Side-chain substitutions in a minibinder for a Caldithrix abyssi YkgJ family cysteine cluster protein

Target sequence: MADDFPIIEKTFAFRCTQCADCCTGDQTVFLNLFDLYKMAQYLQLNHTALLFSKKIVALKKDTQNDVYRPVIRFKSRPFKFCPFLINEWGENGKITGWCRLHPRHKPLVCSLAPVGVRFDAAEDSLQFLLVPPTDRCPGLKEAPVQILEEYLAPYQQEIAFQNLFFKVLECVKSNGWSAAQFQHNLYAFSLQKPFAETLEDILRVHCGTDRIS

Starting binder, 75 residues: MFLEKMARAVEENPDVEEAKEELKRIAKEIVEFYRDNEEDEEVSYDKNDMLKIIQLFIETGDKELFLKLVRKFEE

Modelled complex:
């Protein structure tokens, strides 16, 4: 059972302790199209293709859906770290980590942690799951109560953008595209126009209109 | 420079607790030295690695692992 995580109905307990564990090691941080836009914007790049050529982002095959999705490329020397992680030395003699992308350019999955978002095809709706960022995340222990609706409220537009990205993936998964074709066709776009217009163009091109065929 | 200092802290202090205290001082020096260059990707990785190596020693007291990680970082 791939998704044994409990469904969040109204509340959950969580507070990040900034231990940096979820930004360290063999982590997979999947990105959506808007995450690429935000990351490129932070880095003052005019095109998301540069995220790939600068080796900040890589592609990973999502074998469940037979598509390639962008991920943050963690660099190793001798430890793997997210390229945006900054470790500091705390008063308790332990690392305190923070993200350079915080708060406005952070990937959605990182901003919503520990809340996972899943599309429920049977209900045509979103499910919200409690997904520990790491097996022993200290932020889940004896933590204050969060109200899900309030926790998600700042991110409703980004969640909507992610849902449209998943629609695009559904439209193209049968095309038999290589990793390079996914990168070129979906993940390489200009920042010269508003992201919403780019997303509309991507939807139009790849999810089509019945009238053109 | 900091890697040599870290190695000496462990090698010159046979008592694990004394080595931990010296490494805590070195961790503060690392943070101070790199404070104004955190935006540089290579600087951030170097600082992140050194602090993690120190933290692992403070948690484990494992001198062999510590020195192995210091050598690997130099490669």
């Amino acid at each position: 059972m791939a998704d044994d995580f409990p469904i969040i109905e109204k509340t959950f307990a969580f507070r990040c302790t900034q231990c940096a564990d979820c930004c360290t090691g063999d982590q997979t941080v999947f990105l959506n199209l808007f995450d690429l836009y935000k990351m490129a914007q932070y880095l003052q790049l005019n095109h998301t293709a540069l995220l790939f050529s600068k080796k900040i982002v890589a592609l990973k095959k999502d074998t469940q859906n037979d598509v390639y999705r962008p991920v943050i490329r963690f660099k190793s020397r001798p430890f793997k770290f997210c390229p945006f992680l900054i470790n500091e030395w705390g008063e308790n003699g332990k690392i305190t980590g923070w993200c350079r992308l915080h708060p406005r350019h952070k990937p959605l999955v990182c901003s919503l942690a520990p809340v996972g978002v899943r599309f429920d095809a049977a209900e045509d709706s979103l499910q919200f799951l409690l997904v520990p960022p790491t097996d022993r995340c200290p932020g889940l222990k004896e933590a204050p109560v969060q109200i899900l609706e309030e926790y998600l409220a700042p991110y409703q537009q980004e969640i909507a953008f992610q849902n449209l990205f998943f629609k695009v993936l559904e439209c193209v998964k049968s095309n038999g595209w290589s990793a390079a074709q996914f990168q070129h066709n979906l993940y390489a776009f200009s920042l010269q126009k508003p992201f919403a217009e780019t997303l509309e163009d991507i939807l139009r091109v790849h999810c089509g209109t019945d009238r053109i065929s | 420079m900091f890697l040599e200092k870290m190695a000496r802290a462990v090698e010159e202090n046979p008592d694990v607790e004394e080595a931990k205290e010296e490494l805590k001082r070195i961790a503060k020096e690392i943070v101070e030295f790199y404070r104004d260059n955190e935006e540089d990707e290579e600087v951030s990785y170097d600082k992140n690695d050194m602090l993690k190596i120190i933290q692992l020693f403070i948690e484990t007291g494992d001198k062999e692992l510590f020195l192995k990680l210091v050598r690997k970082f130099e490669e």

The site spans target strands carrying Leu85 to Trp89 and Ile95, and a target loop carrying Lys75 to Phe81. The binder's third helix lies across both, assisted by its second and fourth. All structures and binding effects here are computed, not measured, and may be mistaken. Each step alters the working design, the best binder so far. Residues are the binder's unless marked as the target's.

1. Q: Ala27 touches target Trp89, and Tyr45 meets target Lys75, Phe81 and Pro83. Does serine in place of Ala27, with leucine in place of Tyr45, make a stronger binder? A: No, it is predicted to be far weaker. No reliable complex emerges; losing the aromatic ring or adding polarity beside target Trp89 could be responsible.

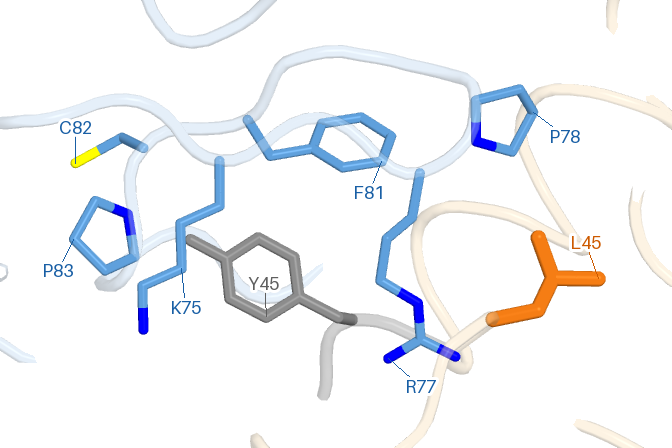
Leucine in place of Tyr45, overlaid on the earlier complex near target Lys75, Phe81 and Pro83, with the old side chain gray, the new orange and target residues blue. The close-ups each come from a single predicted structure, whose polar contacts are dashed; the discussion ignores those that don't recur across predictions.

2. Q: Asn48 hydrogen-bonds to the backbone of target Leu85 and Asn87, while Tyr45 rests on the target loop. Is glutamine in place of Asn48, with histidine in place of Tyr45, an improvement? A: No, the prediction is a large setback. The binder's placement becomes uncertain, perhaps because the longer glutamine overshoots those bonds or histidine covers less surface.

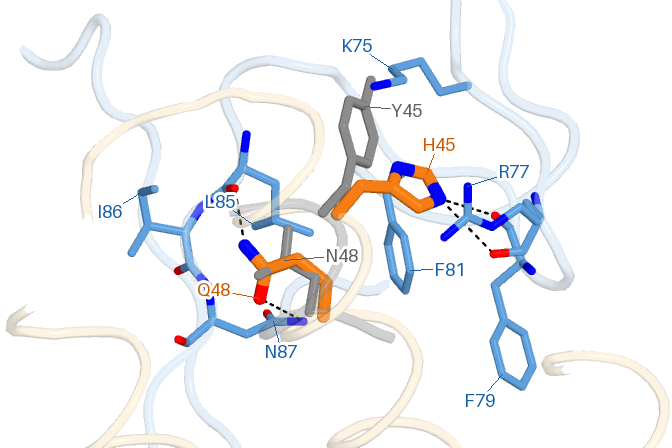
Glutamine at 48 and histidine at 45, near target Phe81, Leu85 and Asn87.

3. Q: Lys28 grazes target Trp89; Lys47 bonds to the target's Asn87 backbone and forms a salt bridge with its Glu88. Does arginine in place of Lys28, with glutamate in place of Lys47, weaken the interaction? A: Yes, severely, by prediction. There is no dependable arrangement to inspect, but repulsion from target Glu88 is plausible.

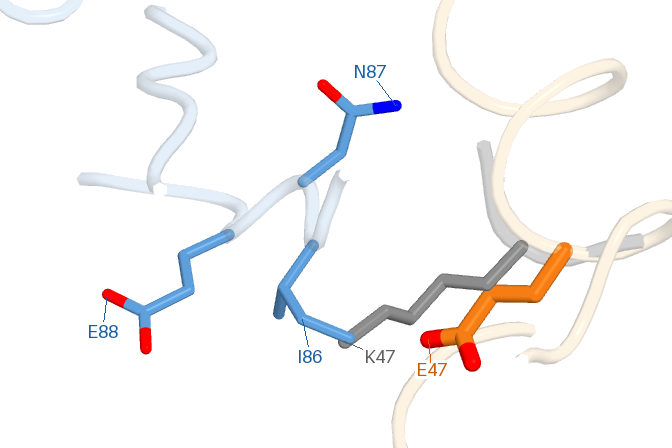
Glutamate in place of Lys47, near target Asn87 and Glu88.

4. Q: Val31 contacts target Glu88 and Trp89, Glu39's backbone bonds to target Arg100, and Glu42 has no lasting partner. What do tyrosine, glycine and aspartate in their respective places do to the complex? A: They are predicted to weaken it greatly. The binder finds no clear position, possibly because tyrosine crowds valine's space.

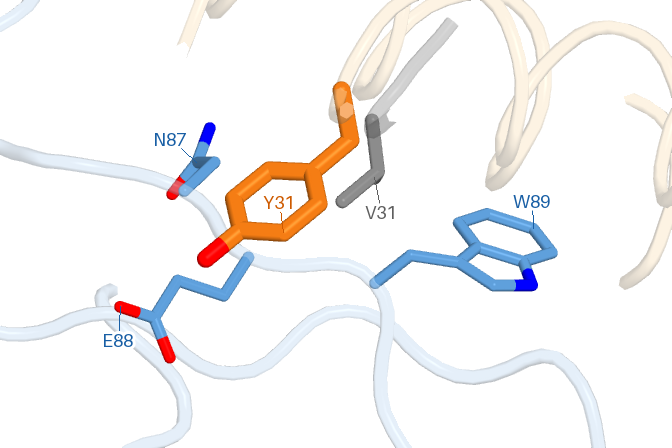
Tyrosine in place of Val31, near target Glu88 and Trp89.

5. Q: Val31 and Ile58 both touch target Trp89. With isoleucine in place of Val31 and tryptophan in place of Ile58, does the variant bind less well? A: Yes, less well, as computed. Its contacts are unresolved, though extra bulk around target Trp89 may fit poorly.

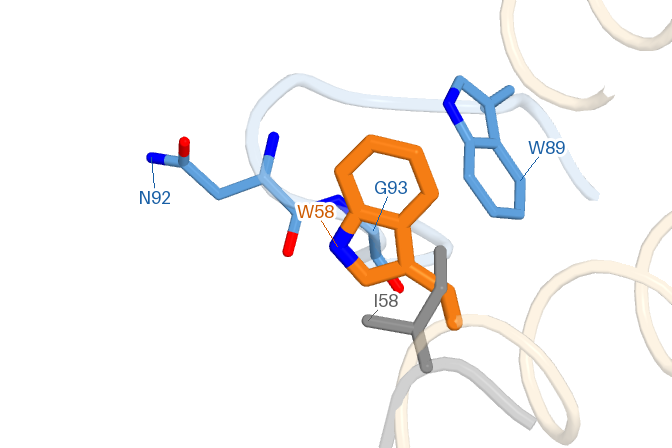
Tryptophan in place of Ile58, near target Trp89 and Gly93.

6. Q: Asn48 bonds to the target strand, Asp49 touches target Pro78 and Phe81, and Leu69 meets target Phe79. Suppose arginine, histidine and lysine respectively take their places: what happens? A: Binding is expected to weaken sharply. No convincing complex results; long, charged side chains probably suit neither the close backbone bonds nor the nonpolar loop surface.

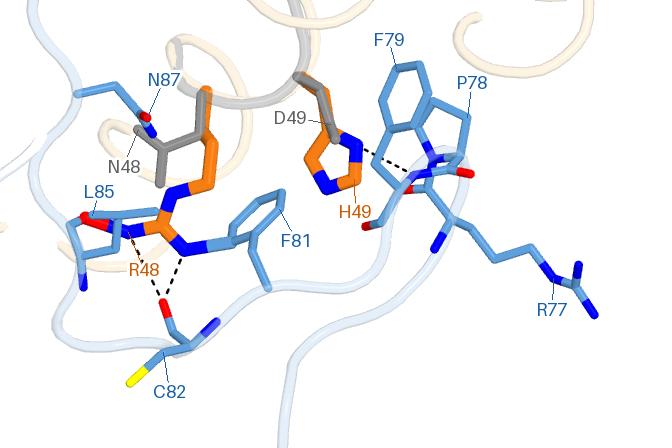
Arginine at 48 and histidine at 49, near target Pro78, Phe81 and Asn87.

7. Q: Glu38 touches target Ile86 near the like-charged target Glu88, and Phe73 rests on target Pro78. Does tyrosine in place of Glu38, with leucine in place of Phe73, make a stronger binder? A: No, predicted binding is about the same. Tyrosine finds no stable partner, leucine only brushes the target loop, and Glu39's bond to target Arg100 disappears. Reduced repulsion may offset these losses.

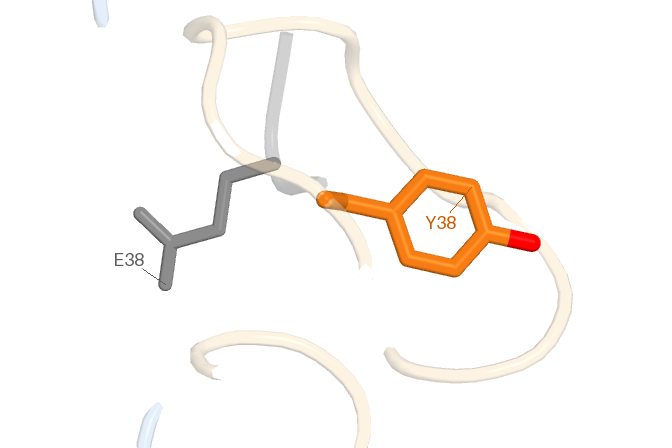
Tyrosine in place of Glu38, with the old binder overlaid on the new complex and no target residue near enough to draw.

8. Q: Glu39 bonds to target Arg100, and Phe73 contacts target Pro78. Is aspartate in place of Glu39, with tyrosine in place of Phe73, an improvement? A: No, it is modelled as on par. Both contacts survive, as seems reasonable for conservative substitutions. The starting binder remains the working design.

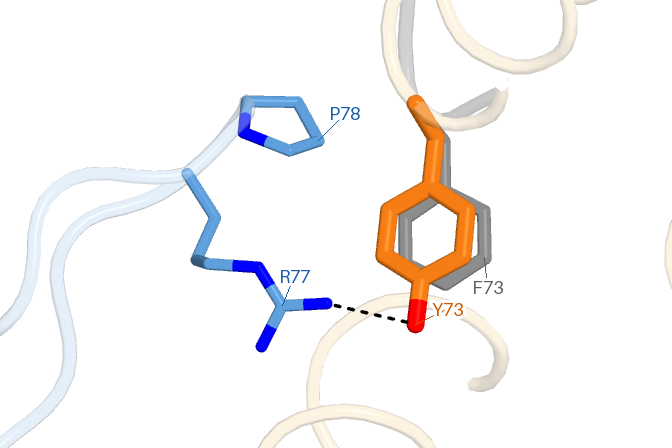
Tyrosine in place of Phe73, near target Arg77 and Pro78.

9. Q: Glu38 meets target Ile86, and Asp49 meets target Pro78 and Phe81. Does tyrosine in place of Glu38, with serine in place of Asp49, weaken the interaction? A: No, the predicted interaction tightens, and both are kept. Tyr38 lies against target Ile86, Trp98 and Arg100, and Ser49 against target Phe79. Tyr45 leaves target Pro83 and hydrogen-bonds to the backbone of target Arg77 and Phe79. Since Tyr38 brings no net gain in step 7, the smaller serine may help the helix settle, though neither substitution is tested alone.

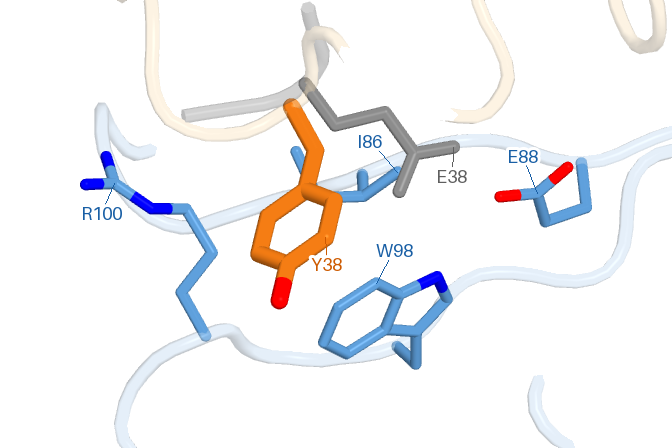
Tyrosine in place of Glu38, near target Ile86, Trp98 and Arg100.

10. Q: Glu39 now forms a salt bridge with target Arg100, and Lys52 lies against target Phe79 and Ile95. What does asparagine in place of Glu39, with alanine in place of Lys52, do to the complex? A: It weakens, by prediction. Asn39 makes only a backbone bond, Ala52 misses target Ile95, and Ser49 and Leu56 leave target Phe79. Both the charge pair and lysine's long carbon chain may matter.

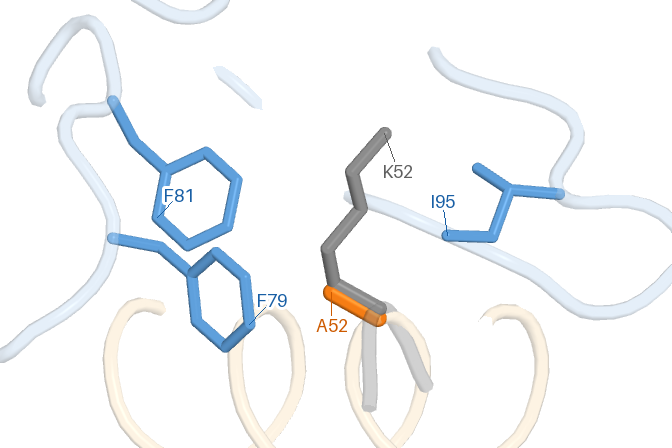
Alanine in place of Lys52, near target Phe79, Phe81 and Ile95.

11. Q: Lys24 skims target Trp89, and Ile58 rests against it. With aspartate in place of Lys24 and lysine in place of Ile58, does the variant bind less well? A: No, it is predicted to bind better and becomes the working design. Asp24 hydrogen-bonds to target Trp89, and Lys28 settles against that ring. Lys58 retains the ring contact and bonds to the backbone of target Gly93. Adding hydrogen bonds without sacrificing packing probably explains the gain.

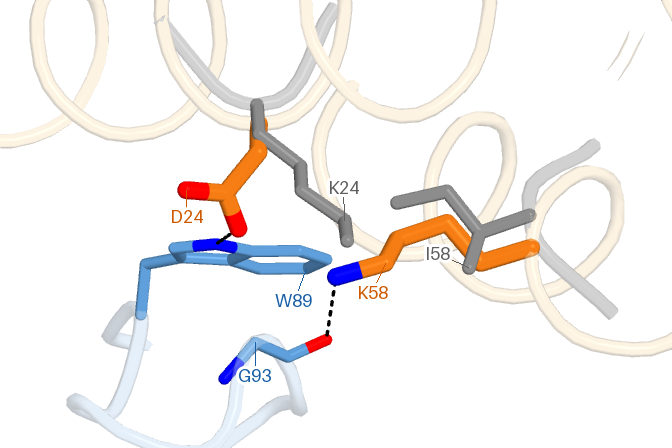
Lysine at 58 and aspartate at 24, near target Trp89 and Gly93.

12. Q: Lys47 pairs with target Glu88, Leu51 nestles among target Asn87 to Trp89 and Ile95, and Phe73 touches target Pro78. Suppose arginine, lysine and valine respectively take their places: what happens? A: Predicted binding falls steeply. The binder cannot be placed reliably; burying a charge at 51 is a likely cause.

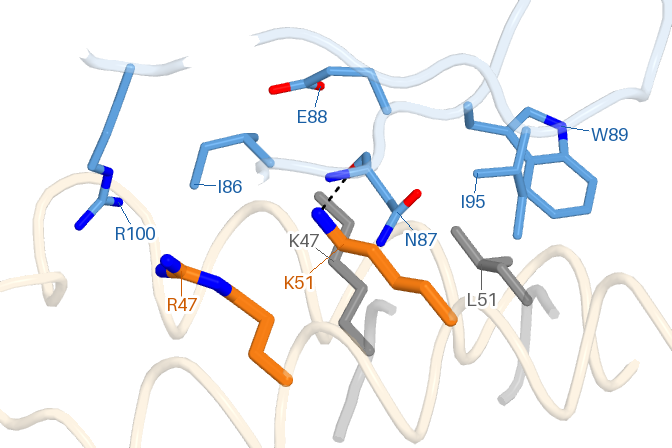
Lysine at 51 and arginine at 47, near target Glu88, Trp89 and Ile95.

13. Q: Glu39 now only grazes target Arg100, while Lys47 holds target Asn87 and Glu88. Does tyrosine in place of Glu39, with alanine in place of Lys47, make a stronger binder? A: No, a weaker one is predicted. Ala47 loses both partners, and Asn48 loses a backbone bond to target Asn87. This apparently outweighs Tyr39's backbone bond to target Arg100 and Glu42's new salt bridge with target Lys75.

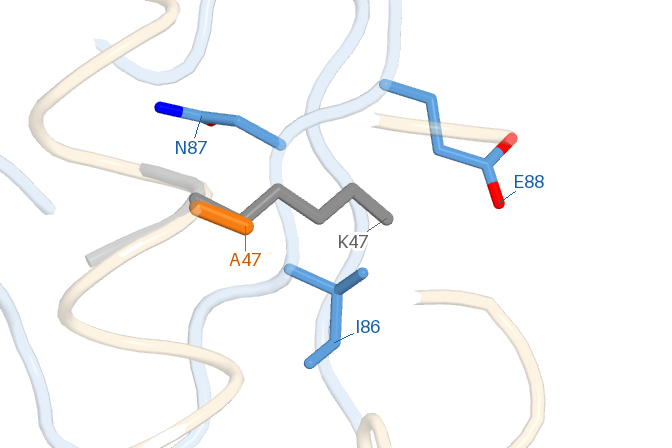
Alanine in place of Lys47, near target Asn87 and Glu88.

14. Q: Asp36 and Asp46 lack lasting target contacts, and Phe73 meets target Pro78. Are serine, lysine and leucine in their respective places an improvement? A: Yes, a predicted improvement, and all are carried forward. Ser36 and Lys46 gain no partners, and Leu73 just brushes target Pro78, so the contacts do not explain it.

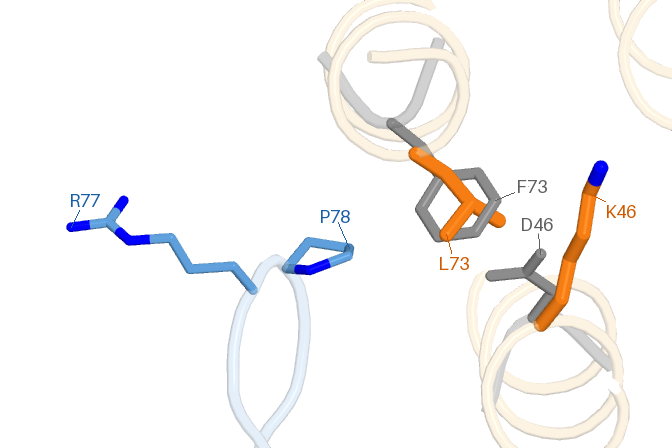
Leucine at 73 and lysine at 46, with target Arg77 and Pro78.

15. Q: Leu51 sits against the target strands, and Leu69 against target Pro78 and Phe79. Does aspartate in place of each weaken the interaction? A: Yes, greatly, as modelled. Asp51 hydrogen-bonds to target Trp89 but loses leucine's other contacts, Asp69 scarcely reaches the loop, and Asp24's hydrogen bond disappears. Short, charged side chains probably cover these nonpolar surfaces poorly.

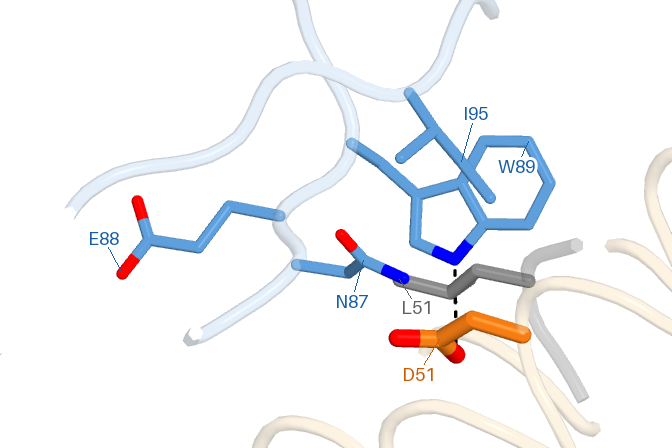
Aspartate in place of Leu51, near target Trp89 and Ile95.

16. Q: Ala7 has no regular target contact, while Lys47 engages target Asn87 and Glu88. What does lysine in place of Ala7, with asparagine in place of Lys47, do to the complex? A: Nothing notable is predicted, and neither is kept. Lys7 finds no partner; Asn47 loses the salt bridge but still bonds to the backbone of target Asn87. Alongside step 13, this suggests that bond matters more than the positive charge.

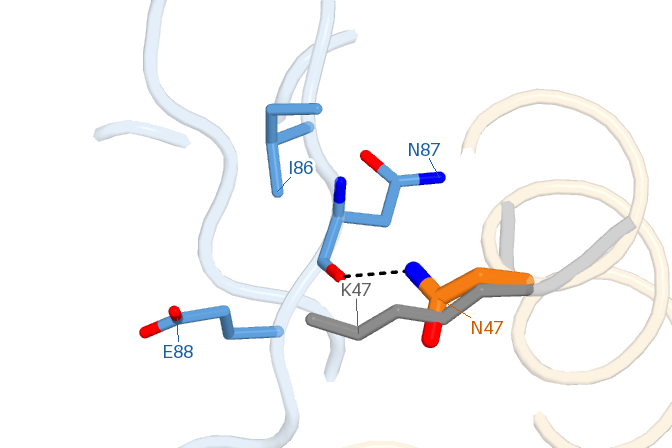
Asparagine in place of Lys47, near target Asn87 and Glu88.

The best design combines steps 9, 11 and 14, carrying Asp24, Ser36, Tyr38, Lys46, Ser49, Lys58 and Leu73. It is predicted to bind far better than the start, with a confidently modelled interface.

Final sequence: MFLEKMARAVEENPDVEEAKEELDRIAKEIVEFYRSNYEDEEVSYKKNSMLKIIQLFKETGDKELFLKLVRKLEE

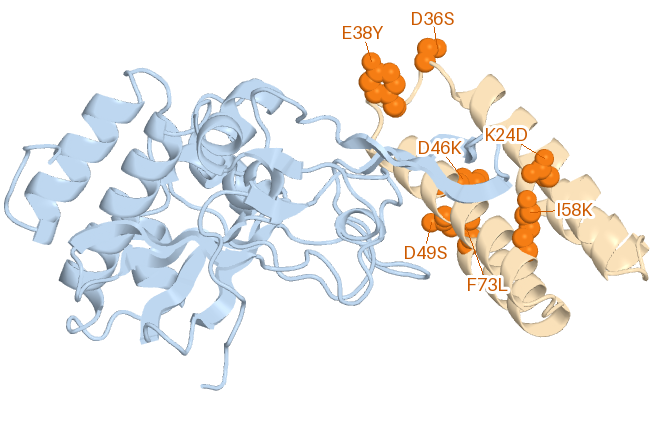
The final complex, with the target pale blue, the binder pale orange and side chains differing from the start as orange spheres.

Along the target strands, the predictions favor backbone hydrogen bonds from Asn48, Gln55 and lysine or asparagine at 47, beside a nonpolar Leu51. Around target Trp89, they favor compact Ala27 and Val31, with Asp24 bonding to the ring and Lys58 reaching target Gly93. Tyr38 covers target Ile86 and Trp98. At the target loop, they favor Tyr45's ring and hydroxyl, a small Ser49, a long Lys52 and a nonpolar Leu69.

They disfavor charge at 51 or 69, glutamate or alanine at 47, longer side chains at 48, smaller ones at 45 or 52, and added bulk at 31. Because every step combines substitutions, these individual preferences remain inferences.